# Tuning an antibody against a carboxypeptidase regulatory-like domain

The target is a carboxypeptidase regulatory-like domain-containing protein from Planctomycetia. Its site combines a strand surface with a proline-rich loop bearing aromatic and charged side chains.

Target sequence: MRSRCCRPRAASLGLVFGVLLFSGCGGTLDNTTHVSGTVTFDGKPLPAGMIVFEPDPAKGNRGQQGHADIKDGRFDTRSSGKGVAIGPQVVRITGGDGANPEPFTPFGKLLFEEHTVRLDVSKEPSAFQLDVPSPKHKKK

Starting antibody Fv: VH: EVKLHQSGAELVNPGASVKISCKAPGYYSNNNYMEWVKQRPGHGLEWIGEIDTITGATNYNEKFKDKATFTADTSSNTAYMQLSSLTSDDSAVYYCAKSRFEYWGQGTTVTVSS VL: DIELTQSPSSMYASLGERVTITCKASQDLIFWLNWFQQKPGKSPKTLIYHAEKLLDGVPSRFSGSGSGQDYSLIISSLEFEDMGIYYCLQDYKKPFTFGGGTKLELK

A model of the two together, with the target as the first chain:
Amino acid sequence: MRSRCCRPRAASLGLVFGVLLFSGCGGTLDNTTHVSGTVTFDGKPLPAGMIVFEPDPAKGNRGQQGHADIKDGRFDTRSSGKGVAIGPQVVRITGGDGANPEPFTPFGKLLFEEHTVRLDVSKEPSAFQLDVPSPKHKKK
Amino acid sequence: EVKLHQSGAELVNPGASVKISCKAPGYYSNNNYMEWVKQRPGHGLEWIGEIDTITGATNYNEKFKDKATFTADTSSNTAYMQLSSLTSDDSAVYYCAKSRFEYWGQGTTVTVSS
Amino acid sequence: DIELTQSPSSMYASLGERVTITCKASQDLIFWLNWFQQKPGKSPKTLIYHAEKLLDGVPSRFSGSGSGQDYSLIISSLEFEDMGIYYCLQDYKKPFTFGGGTKLELK
């Protein structure tokens, strides 16, 4: 049974600091936090998708991988119950039109190839505003 | 329950070609791709590739790009896989699958005589 | 190509036993990992999709878990009809790839 020393706060900032702070607690340390935010595609809320926060191994980060479903352009990792490791992240976003979801295509028709962005998750609660740019290539 | 129906078993000579069919029901789906999978004893399962049965767009596993050719007949909801220049290594059970891998066909056994 | 390594390759288990089968990937699958059952002479039957979601009509004794590179299929209480071969499959990146299989036999 692990105690968590880091707790998300109400998100009010769209910025993330890359500050790595280690705080010792008398019990088990948990270097994770929860994150939330919005995701847009082509200027509109992404109807359905998933966002995954992978600790960036190229930057020496390790730890728990966090994730959340995106619904109507919003996500919150509290909904999955799995927090995100603090520090540099490779964030992967998958998204679709949300129409007629099926088991292997739970987001409907995909709107873009997987989008990757790098960002930093700080100990303090964070909210992100993320935008997936429209593809410039022919649709398939 | 969605059922995929594949053509029957084939016994063929080395160097020949074979064409396997897979008929799907006419359900609306967000994913129009038909998947093709090879199964050999001792070699497990291998994804051959896929065809969008509406547009004809294909994606091949590089291993099979010179072996398999996909076509589709939208009016009959039927996908086809042609295997060419057959060798004993092509002896296998071949499956189609739809909605990615939610539904599987019954399999088509191809036996290449030695 | 993403390589999937299943463990064990075969096992014996008793009725009512809890069975765990593992699948290790050569890279992060981001939960795009699926589990299939194949009985002798039959086509594969999907059990679990997206790492942990149960397909409709699959008994609730089956469950999936995992993340990153490490995933598991669990049968909470083995039944006679559960004998067969179990495969994992990643549909994260093409080419889609399968694990080598785990043969489950009654002890």
């Amino acid at each position: 049974m692990r105690s968590r020393c880091c707790r998300p706060r109400a998100a009010s900032l769209g910025l993330v600091f890359g500050v790595l702070l280690f705080s010792g607690c008398g019990g088990t340390l948990d270097n994770t936090t929860h994150v939330s935010g919005t995701v847009t595609f082509d200027g509109k809320p992404l109807p359905a998708g998933m966002i995954v926060f992978e600790p960036d191994p190229a930057k020496g980060n390790r730890g728990q991988q966090g994730h959340a479903d995106i619904k109507d352009g919003r996500f919150d990792t509290r909904s999955s119950g799995k927090g995100v490791a603090i520090g540099p992240q490779v964030v992967r976003i998958t998204g679709g039109d949300g129409a007629n979801p099926e088991p292997f295509t739970p987001f409907g028709k995909l709107l873009f190839e997987e989008h990757t962005v790098r960002l930093d998750v700080s100990k303090e609660p964070s909210a992100f505003q993320l935008d997936v740019p429209s593809p410039k290539h022919k649709k398939k | 329950e969605v059922k995929l129906h594949q053509s029957g078993a084939e016994l063929v000579n080395p160097g020949a070609s074979v064409k396997i069919s897979c008929k799907a029901p006419g359900y609306y789906s967000n994913n129009n791709y038909m998947e093709w999978v090879k199964q050999r004893p001792g070699h497990g399962l291998e994804w051959i590739g896929e065809i969008d049965t509406i547009t004809g767009a294909t994606n091949y596993n590089e291993k099979f790009k010179d072996k398999a050719t996909f076509t589709a007949d939208t009016s009959s909801n039927t996908a086809y896989m042609q295997l060419s220049s057959l060798t004993s290594d092509d002896s296998a059970v071949y499956y189609c699958a739809k909605s990615r891998f939610e539904y599987w066909g019954q399999g088509t056994t191809v036996t290449v005589s030695s | 190509d993403i390589e999937l390594t299943q463990s064990p390759s075969s096992m014996y288990a008793s009725l009512g036993e809890r069975v765990t089968i593992t699948c290790k990937a050569s890279q992060d699958l981001i939960f795009w990992l699926n589990w299939f059952q194949q009985k002798p002479g039959k086509s594969p039957k999907t059990l679990i999709y997206h790492a942990e979601k149960l397909l409709d009509g699959v008994p609730s004794r089956f469950s999936g878990s995992g993340s990153g590179q490490d995933y598991s299929l669990i049968i909470s209480s083995l039944e006679f009809e559960d004998m067969g071969i179990y495969y994992c499959l990643q549909d994260y990146k093409k080419p889609f790839t399968f694990g080598g299989g785990t043969k489950l036999e009654l002890k």

Numbering is sequential along each chain, and antibody residues are labelled heavy or light. Initially, both chains surround target Phe104 in the loop, while the light chain also reaches target Met50, Val52 and His67 on the strands. Every structure here, and every gain, loss or tie, is computed rather than measured. Each variant is compared with the template, the best design so far.

## 1. Heavy Arg100 to Asn

Problem: Estimate whether heavy Arg100 to Asn improves, impairs or maintains binding.

Solution: It is predicted to impair binding severely. In the template, this CDR-H3 arginine rests against target Phe104. The variant cannot be placed reliably on the target, so the structural cause is unclear. Arginine stays.

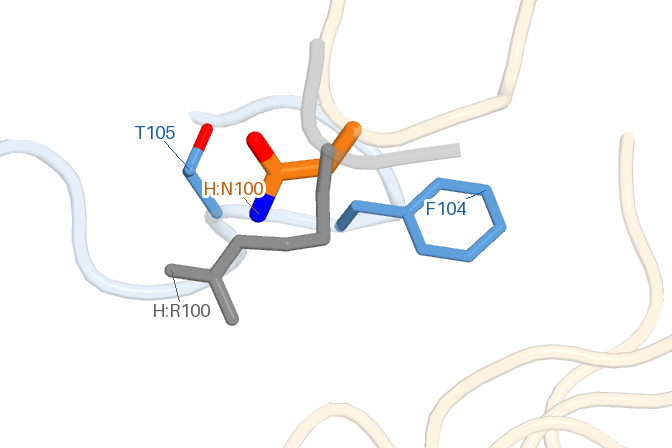
Heavy Arg100 to Asn, with the old side chain gray, the new one orange, and target Phe104 and Thr105 blue. The close-ups each come from a single predicted structure, whose polar contacts are dashed; the discussion ignores those that don't recur across predictions.

## 2. Heavy Asn30 to Leu

Problem: How should heavy Asn30 to Leu rank against the template?

Solution: About level in predicted binding. The CDR-H1 asparagine hydrogen-bonds to the backbone of target Ala99 and Asn100 and touches target Gly108. Leucine's side chain cannot form such bonds and keeps only the packing against target Asn100, suggesting they are dispensable here. The template is unchanged.

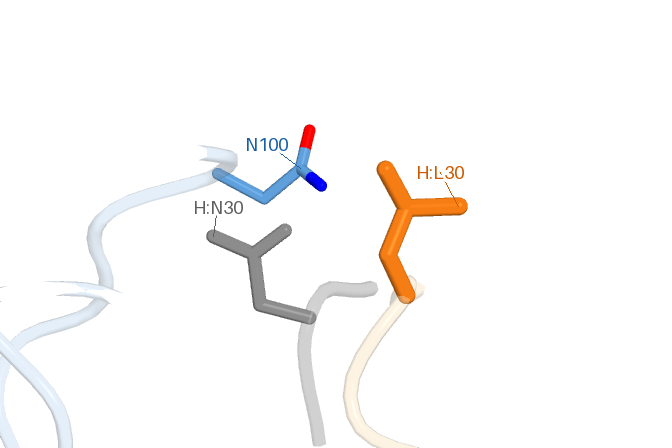
Heavy Asn30 to Leu beside target Asn100, with the old binder overlaid on the new pose.

## 3. Light Phe31 to Tyr and Tyr92 to Phe

Problem: Say whether light Phe31 to Tyr with light Tyr92 to Phe raises binding.

Solution: It doesn't; predicted binding is flat. Light Tyr31 in CDR-L1 stays against target Val52 and His67, reaches Met50 and gains a hydrogen bond to His67. Light Phe92 in CDR-L3 still touches target Glu114 but loses the hydrogen bond to it. The changes may offset each other or both matter little, and neither is kept.

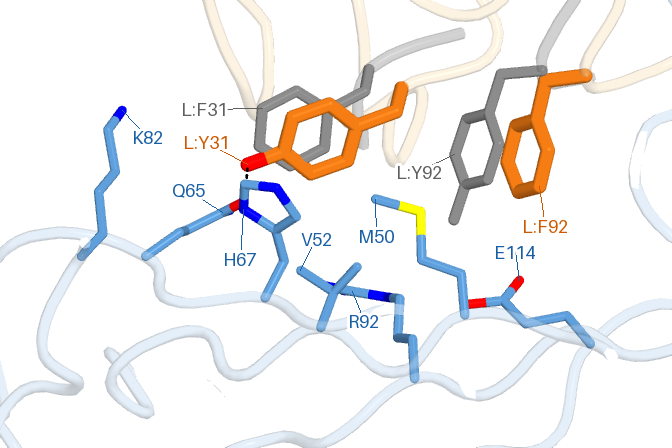
Light Phe31 to Tyr and Tyr92 to Phe, with target residues including Met50, Val52, His67 and Glu114.

## 4. Heavy Ser99 to Leu

Problem: Can you tell whether heavy Ser99 to Leu improves or worsens binding?

Solution: Neither; the prediction looks neutral. The CDR-H3 serine only grazes target Glu102 and Phe104. The larger leucine packs against that glutamate, but heavy Ser29 loses its hydrogen bond to it and heavy Asn30 stops packing against target Asn100. This appears an even trade, and serine stays.

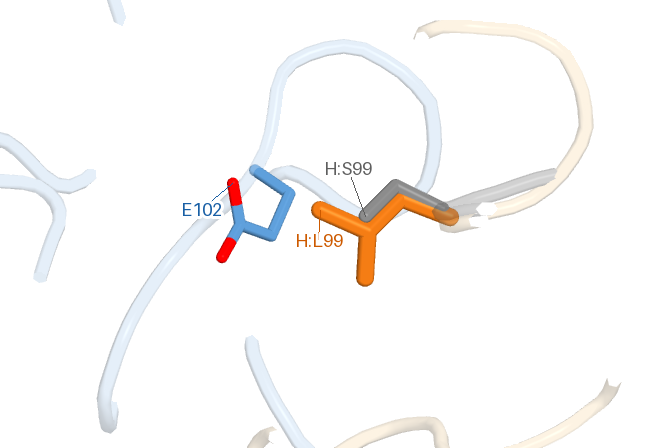
Heavy Ser99 to Leu beside target Glu102, with the old binder overlaid on the new pose.

## 5. Light Phe31 to His and Lys93 to Arg

Problem: Is the antibody a worse binder after light Phe31 to His and light Lys93 to Arg?

Solution: No, it is predicted to bind better. The pose shifts, and light His31 gives up phenylalanine's contacts with target Val52 and His67. Where lysine had no stable partner, light Arg93 forms a salt bridge with target Glu54 and lies against target Arg92 despite their shared charge. Light Asp28 also leaves the like-charged target Glu54 and pairs with target Lys82.

Better charge matching may explain the gain, though neither substitution can be credited alone. Both enter the template.

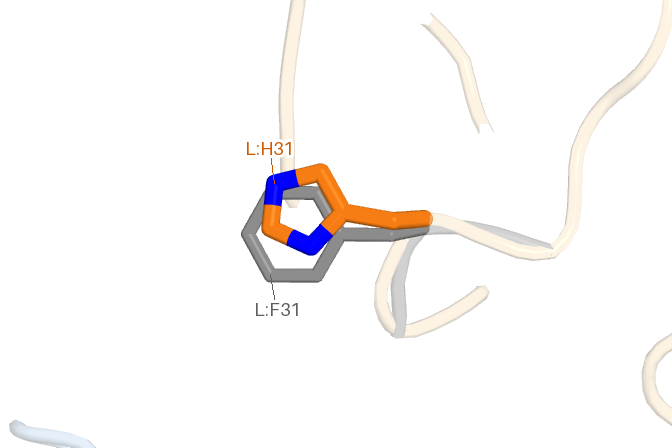
Light Phe31 to His, with the old binder overlaid on the new pose and no target residue close enough to draw.

## 6. Heavy Ser99 to Gly, light Gln27 to Asp and Leu55 to Ile

Problem: Estimate the effect of heavy Ser99 to Gly, light Gln27 to Asp and light Leu55 to Ile together.

Solution: They are expected to maintain binding. Heavy Gly99 still brushes target Phe104, and light Asp27 loses only glancing contacts with target Glu54 and Gln65. Light Ile55 in CDR-L2 preserves leucine's nonpolar contact with target Pro103. None is carried forward.

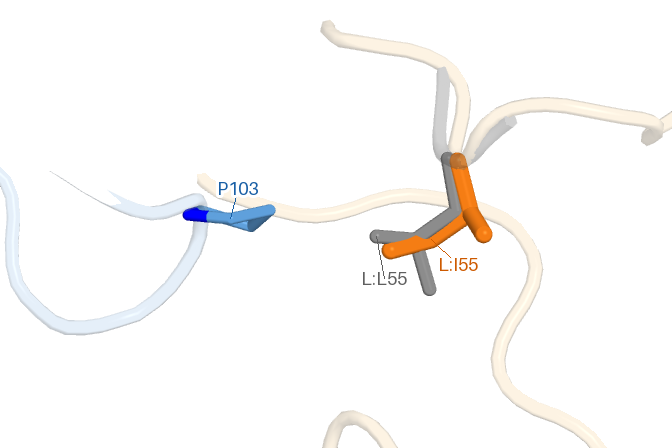
Light Leu55 to Ile beside target Pro103.

## 7. Heavy Tyr28 to Lys

Problem: Where should heavy Tyr28 to Lys rank relative to the template?

Solution: Above it in predicted binding. Neither side chain at this CDR-H1 position holds a steady contact with the target, so the contacts do not explain the gain. Lysine joins the template.

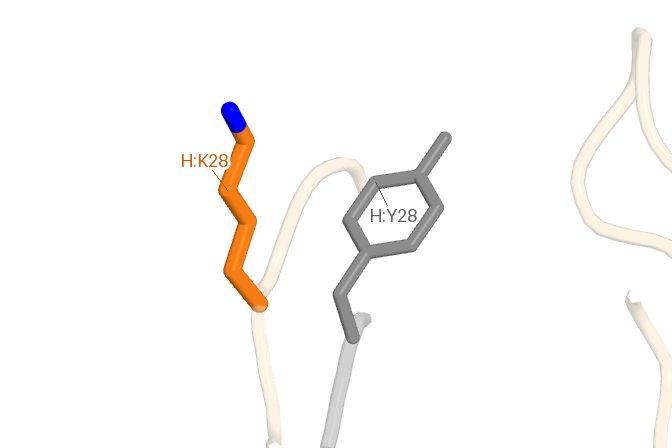
Heavy Tyr28 to Lys, with no target residue near enough to show.

## 8. Heavy Thr53 to Leu and Ile54 to Glu, light Tyr92 to Phe

Problem: Say whether combining heavy Thr53 to Leu, heavy Ile54 to Glu and light Tyr92 to Phe raises binding.

Solution: It does, by prediction. In CDR-H2, heavy Glu54 forms a salt bridge with target Lys109 where isoleucine had no regular partner, while heavy position 53 makes no lasting contact either way. Light Phe92 trades tyrosine's hydrogen bond, which in this template goes to target Glu54, for packing against target Met50 and Val52. Hydrogen bonds also appear from heavy Asn30 to the target Thr105 backbone, and from light Gln27 and Asp28 to target Gln65.

The charge pair and the nonpolar fit are both plausible contributors, but their shares are unknown. All three substitutions are kept.

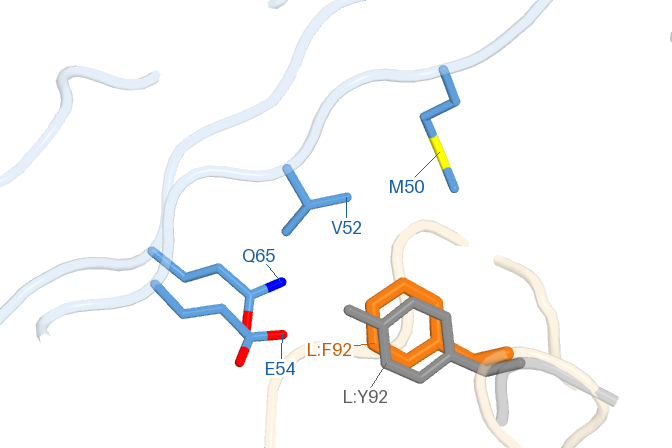
Light Tyr92 to Phe with target Met50, Val52, Glu54 and Gln65.

## 9. Heavy Tyr33 to Phe

Problem: Does heavy Tyr33 to Phe improve or worsen binding?

Solution: Neither; computed binding is about the same. Removing this CDR-H1 hydroxyl removes a hydrogen bond to target Glu113. That bond seems to add little, perhaps because water can replace it. Tyrosine stays.

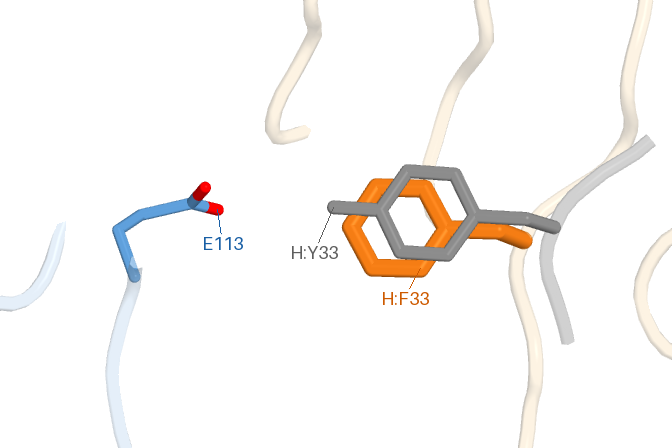
Heavy Tyr33 to Phe near target Glu113.

## 10. Light Trp32 to Phe and Asn34 to Arg

Problem: Is binding worse after light Trp32 to Phe and light Asn34 to Arg?

Solution: Yes, it is predicted to be far worse. The CDR-L1 tryptophan spans target Met50, Pro106 and Phe107, whereas the smaller phenylalanine reaches only Met50. Light Arg34 keeps asparagine's contact with target Phe104 but brings bulk and charge beside it. Heavy Ser29 and Asn30 also lose hydrogen bonds to the target loop. Either substitution could be responsible, and both are dropped.

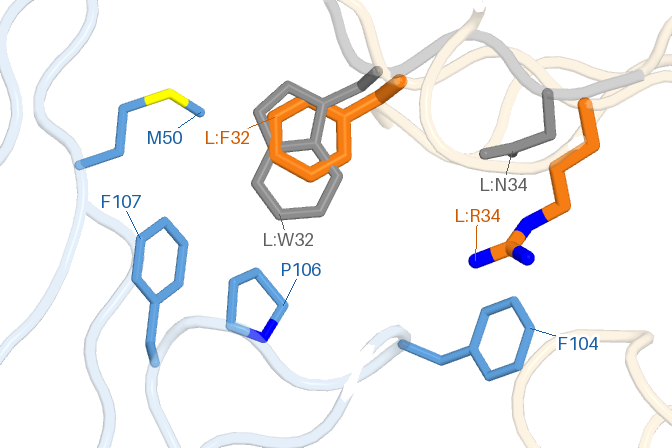
Light Trp32 to Phe and Asn34 to Arg with target Met50, Phe104, Pro106 and Phe107.

## 11. Light Asp28 to Asn and Asn34 to Ile

Problem: Estimate how light Asp28 to Asn with light Asn34 to Ile affects binding.

Solution: The pair greatly impairs modelled binding. In the template, light Asp28 contacts target Gln65 and pairs with target Lys82, while light Asn34 meets target Phe104. Neutral asparagine cannot make that salt bridge, and branched isoleucine may fit poorly by the ring. These remain guesses, because the variant has no dependable pose. The template stands.

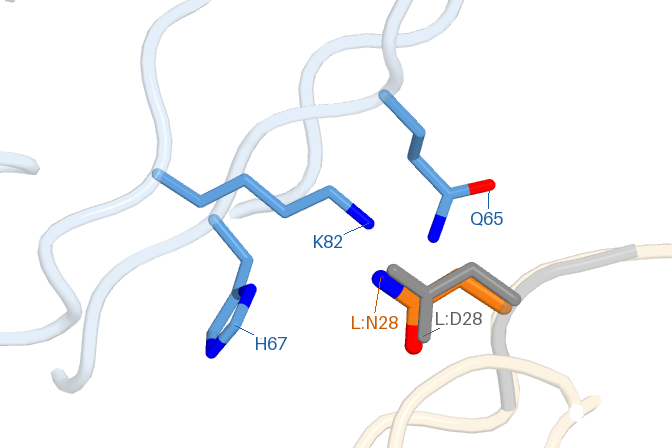
Light Asp28 to Asn with target Gln65, His67 and Lys82, the variant overlaid on the earlier design's pose.

## 12. Heavy Tyr33 to Phe and Phe101 to Asp, light Arg93 to Lys

Problem: How should a variant with heavy Tyr33 to Phe, heavy Phe101 to Asp and light Arg93 to Lys rank?

Solution: Below the template in predicted binding. Heavy Asp101 in CDR-H3 loses the aromatic contact with target Phe104. Light Lys93 keeps the salt bridge to target Glu54 but lacks the one arginine makes to target Glu114. Heavy Phe33 again forfeits the bond to target Glu113, but it is neutral alone, so the other substitutions are likelier causes. None is kept.

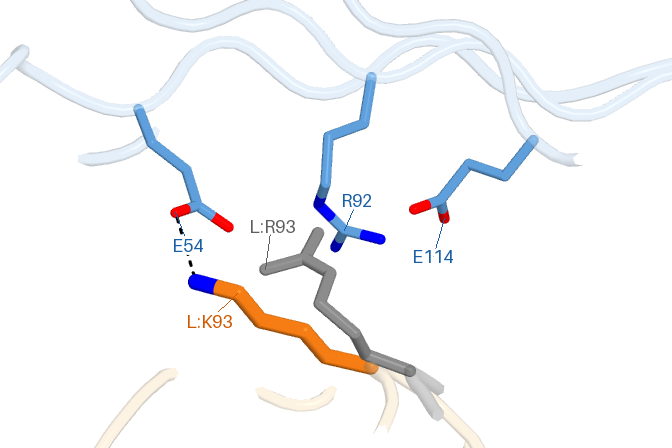
Light Arg93 to Lys with target Glu54, Arg92 and Glu114.

## 13. Heavy Arg100 to Gly

Problem: Say whether heavy Arg100 to Gly raises binding.

Solution: It doesn't; predicted binding holds level. Glycine only skims target Phe104, so arginine's packing there appears unnecessary in this template. The large loss with asparagine in variant 1 may therefore reflect that particular residue or the earlier template. Arginine stays.

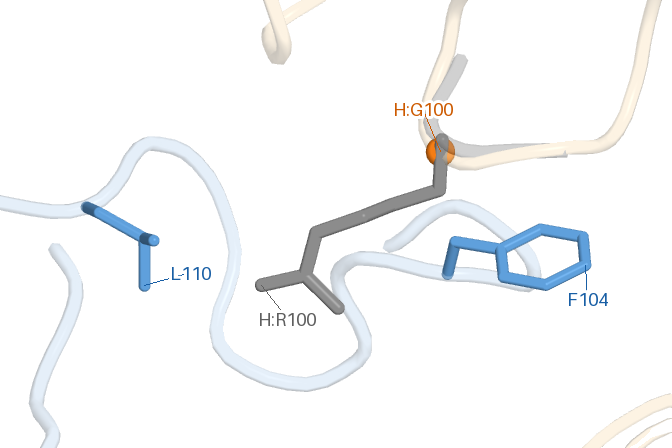
Heavy Arg100 to Gly with target Phe104 and Leu110.

## 14. Heavy Tyr33 to Phe and Asn59 to Thr, light Phe92 to Lys

Problem: Can you tell whether heavy Tyr33 to Phe, heavy Asn59 to Thr and light Phe92 to Lys improve or worsen binding?

Solution: They worsen predicted binding sharply. Both heavy positions lose their hydrogen bonds to target Glu113, light Lys92 abandons target Met50 and Val52, and the pose shifts. Lysine probably suits that nonpolar patch poorly, although losing both bonds may also matter. The variant is set aside.

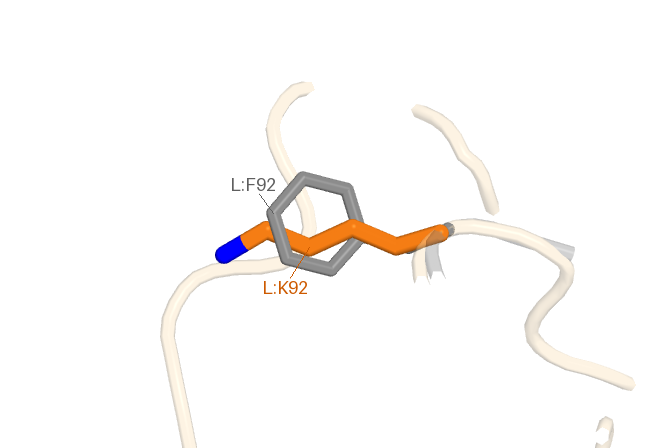
Light Phe92 to Lys, with the old binder overlaid on the new pose and no target residue within drawing range.

## What does this target want from a binder?

The best design is variant 8, predicted to bind far better than the start. It carries heavy Lys28, Leu53 and Glu54 with light His31, Phe92 and Arg93.

Final sequence: VH: EVKLHQSGAELVNPGASVKISCKAPGYKSNNNYMEWVKQRPGHGLEWIGEIDLETGATNYNEKFKDKATFTADTSSNTAYMQLSSLTSDDSAVYYCAKSRFEYWGQGTTVTVSS VL: DIELTQSPSSMYASLGERVTITCKASQDLIHWLNWFQQKPGKSPKTLIYHAEKLLDGVPSRFSGSGSGQDYSLIISSLEFEDMGIYYCLQDFRKPFTFGGGTKLELK

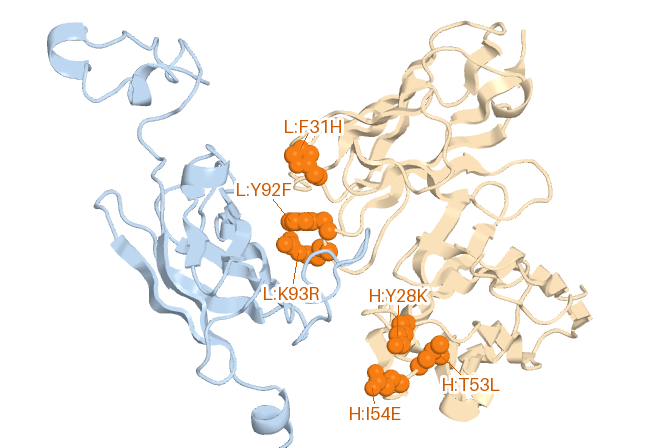
The final complex, with the target pale blue, the binder pale orange and side chains that differ from the start as orange spheres.

The predictions favor aromatic side chains on the target's nonpolar surfaces: heavy Phe101 and light Tyr49 on target Phe104, light Trp32 across target Met50, Pro106 and Phe107, and light Phe92 on target Met50 and Val52. Around these, they favor complementary charges: light Arg93 by target Glu54 and Glu114, light Asp28 by target Lys82, and heavy Glu54 by target Lys109. Heavy Lys28 is also favored, without an evident contact.

Heavy positions 30, 33 and 99 and light position 55 appear to tolerate the replacements tried. The predictions argue against asparagine at heavy 100, and against combinations that shrink light Trp32, replace light Asn34, neutralize light Asp28, or put charge at heavy 101 or light 92. Since most of these substitutions come in groups, their individual effects remain inferences.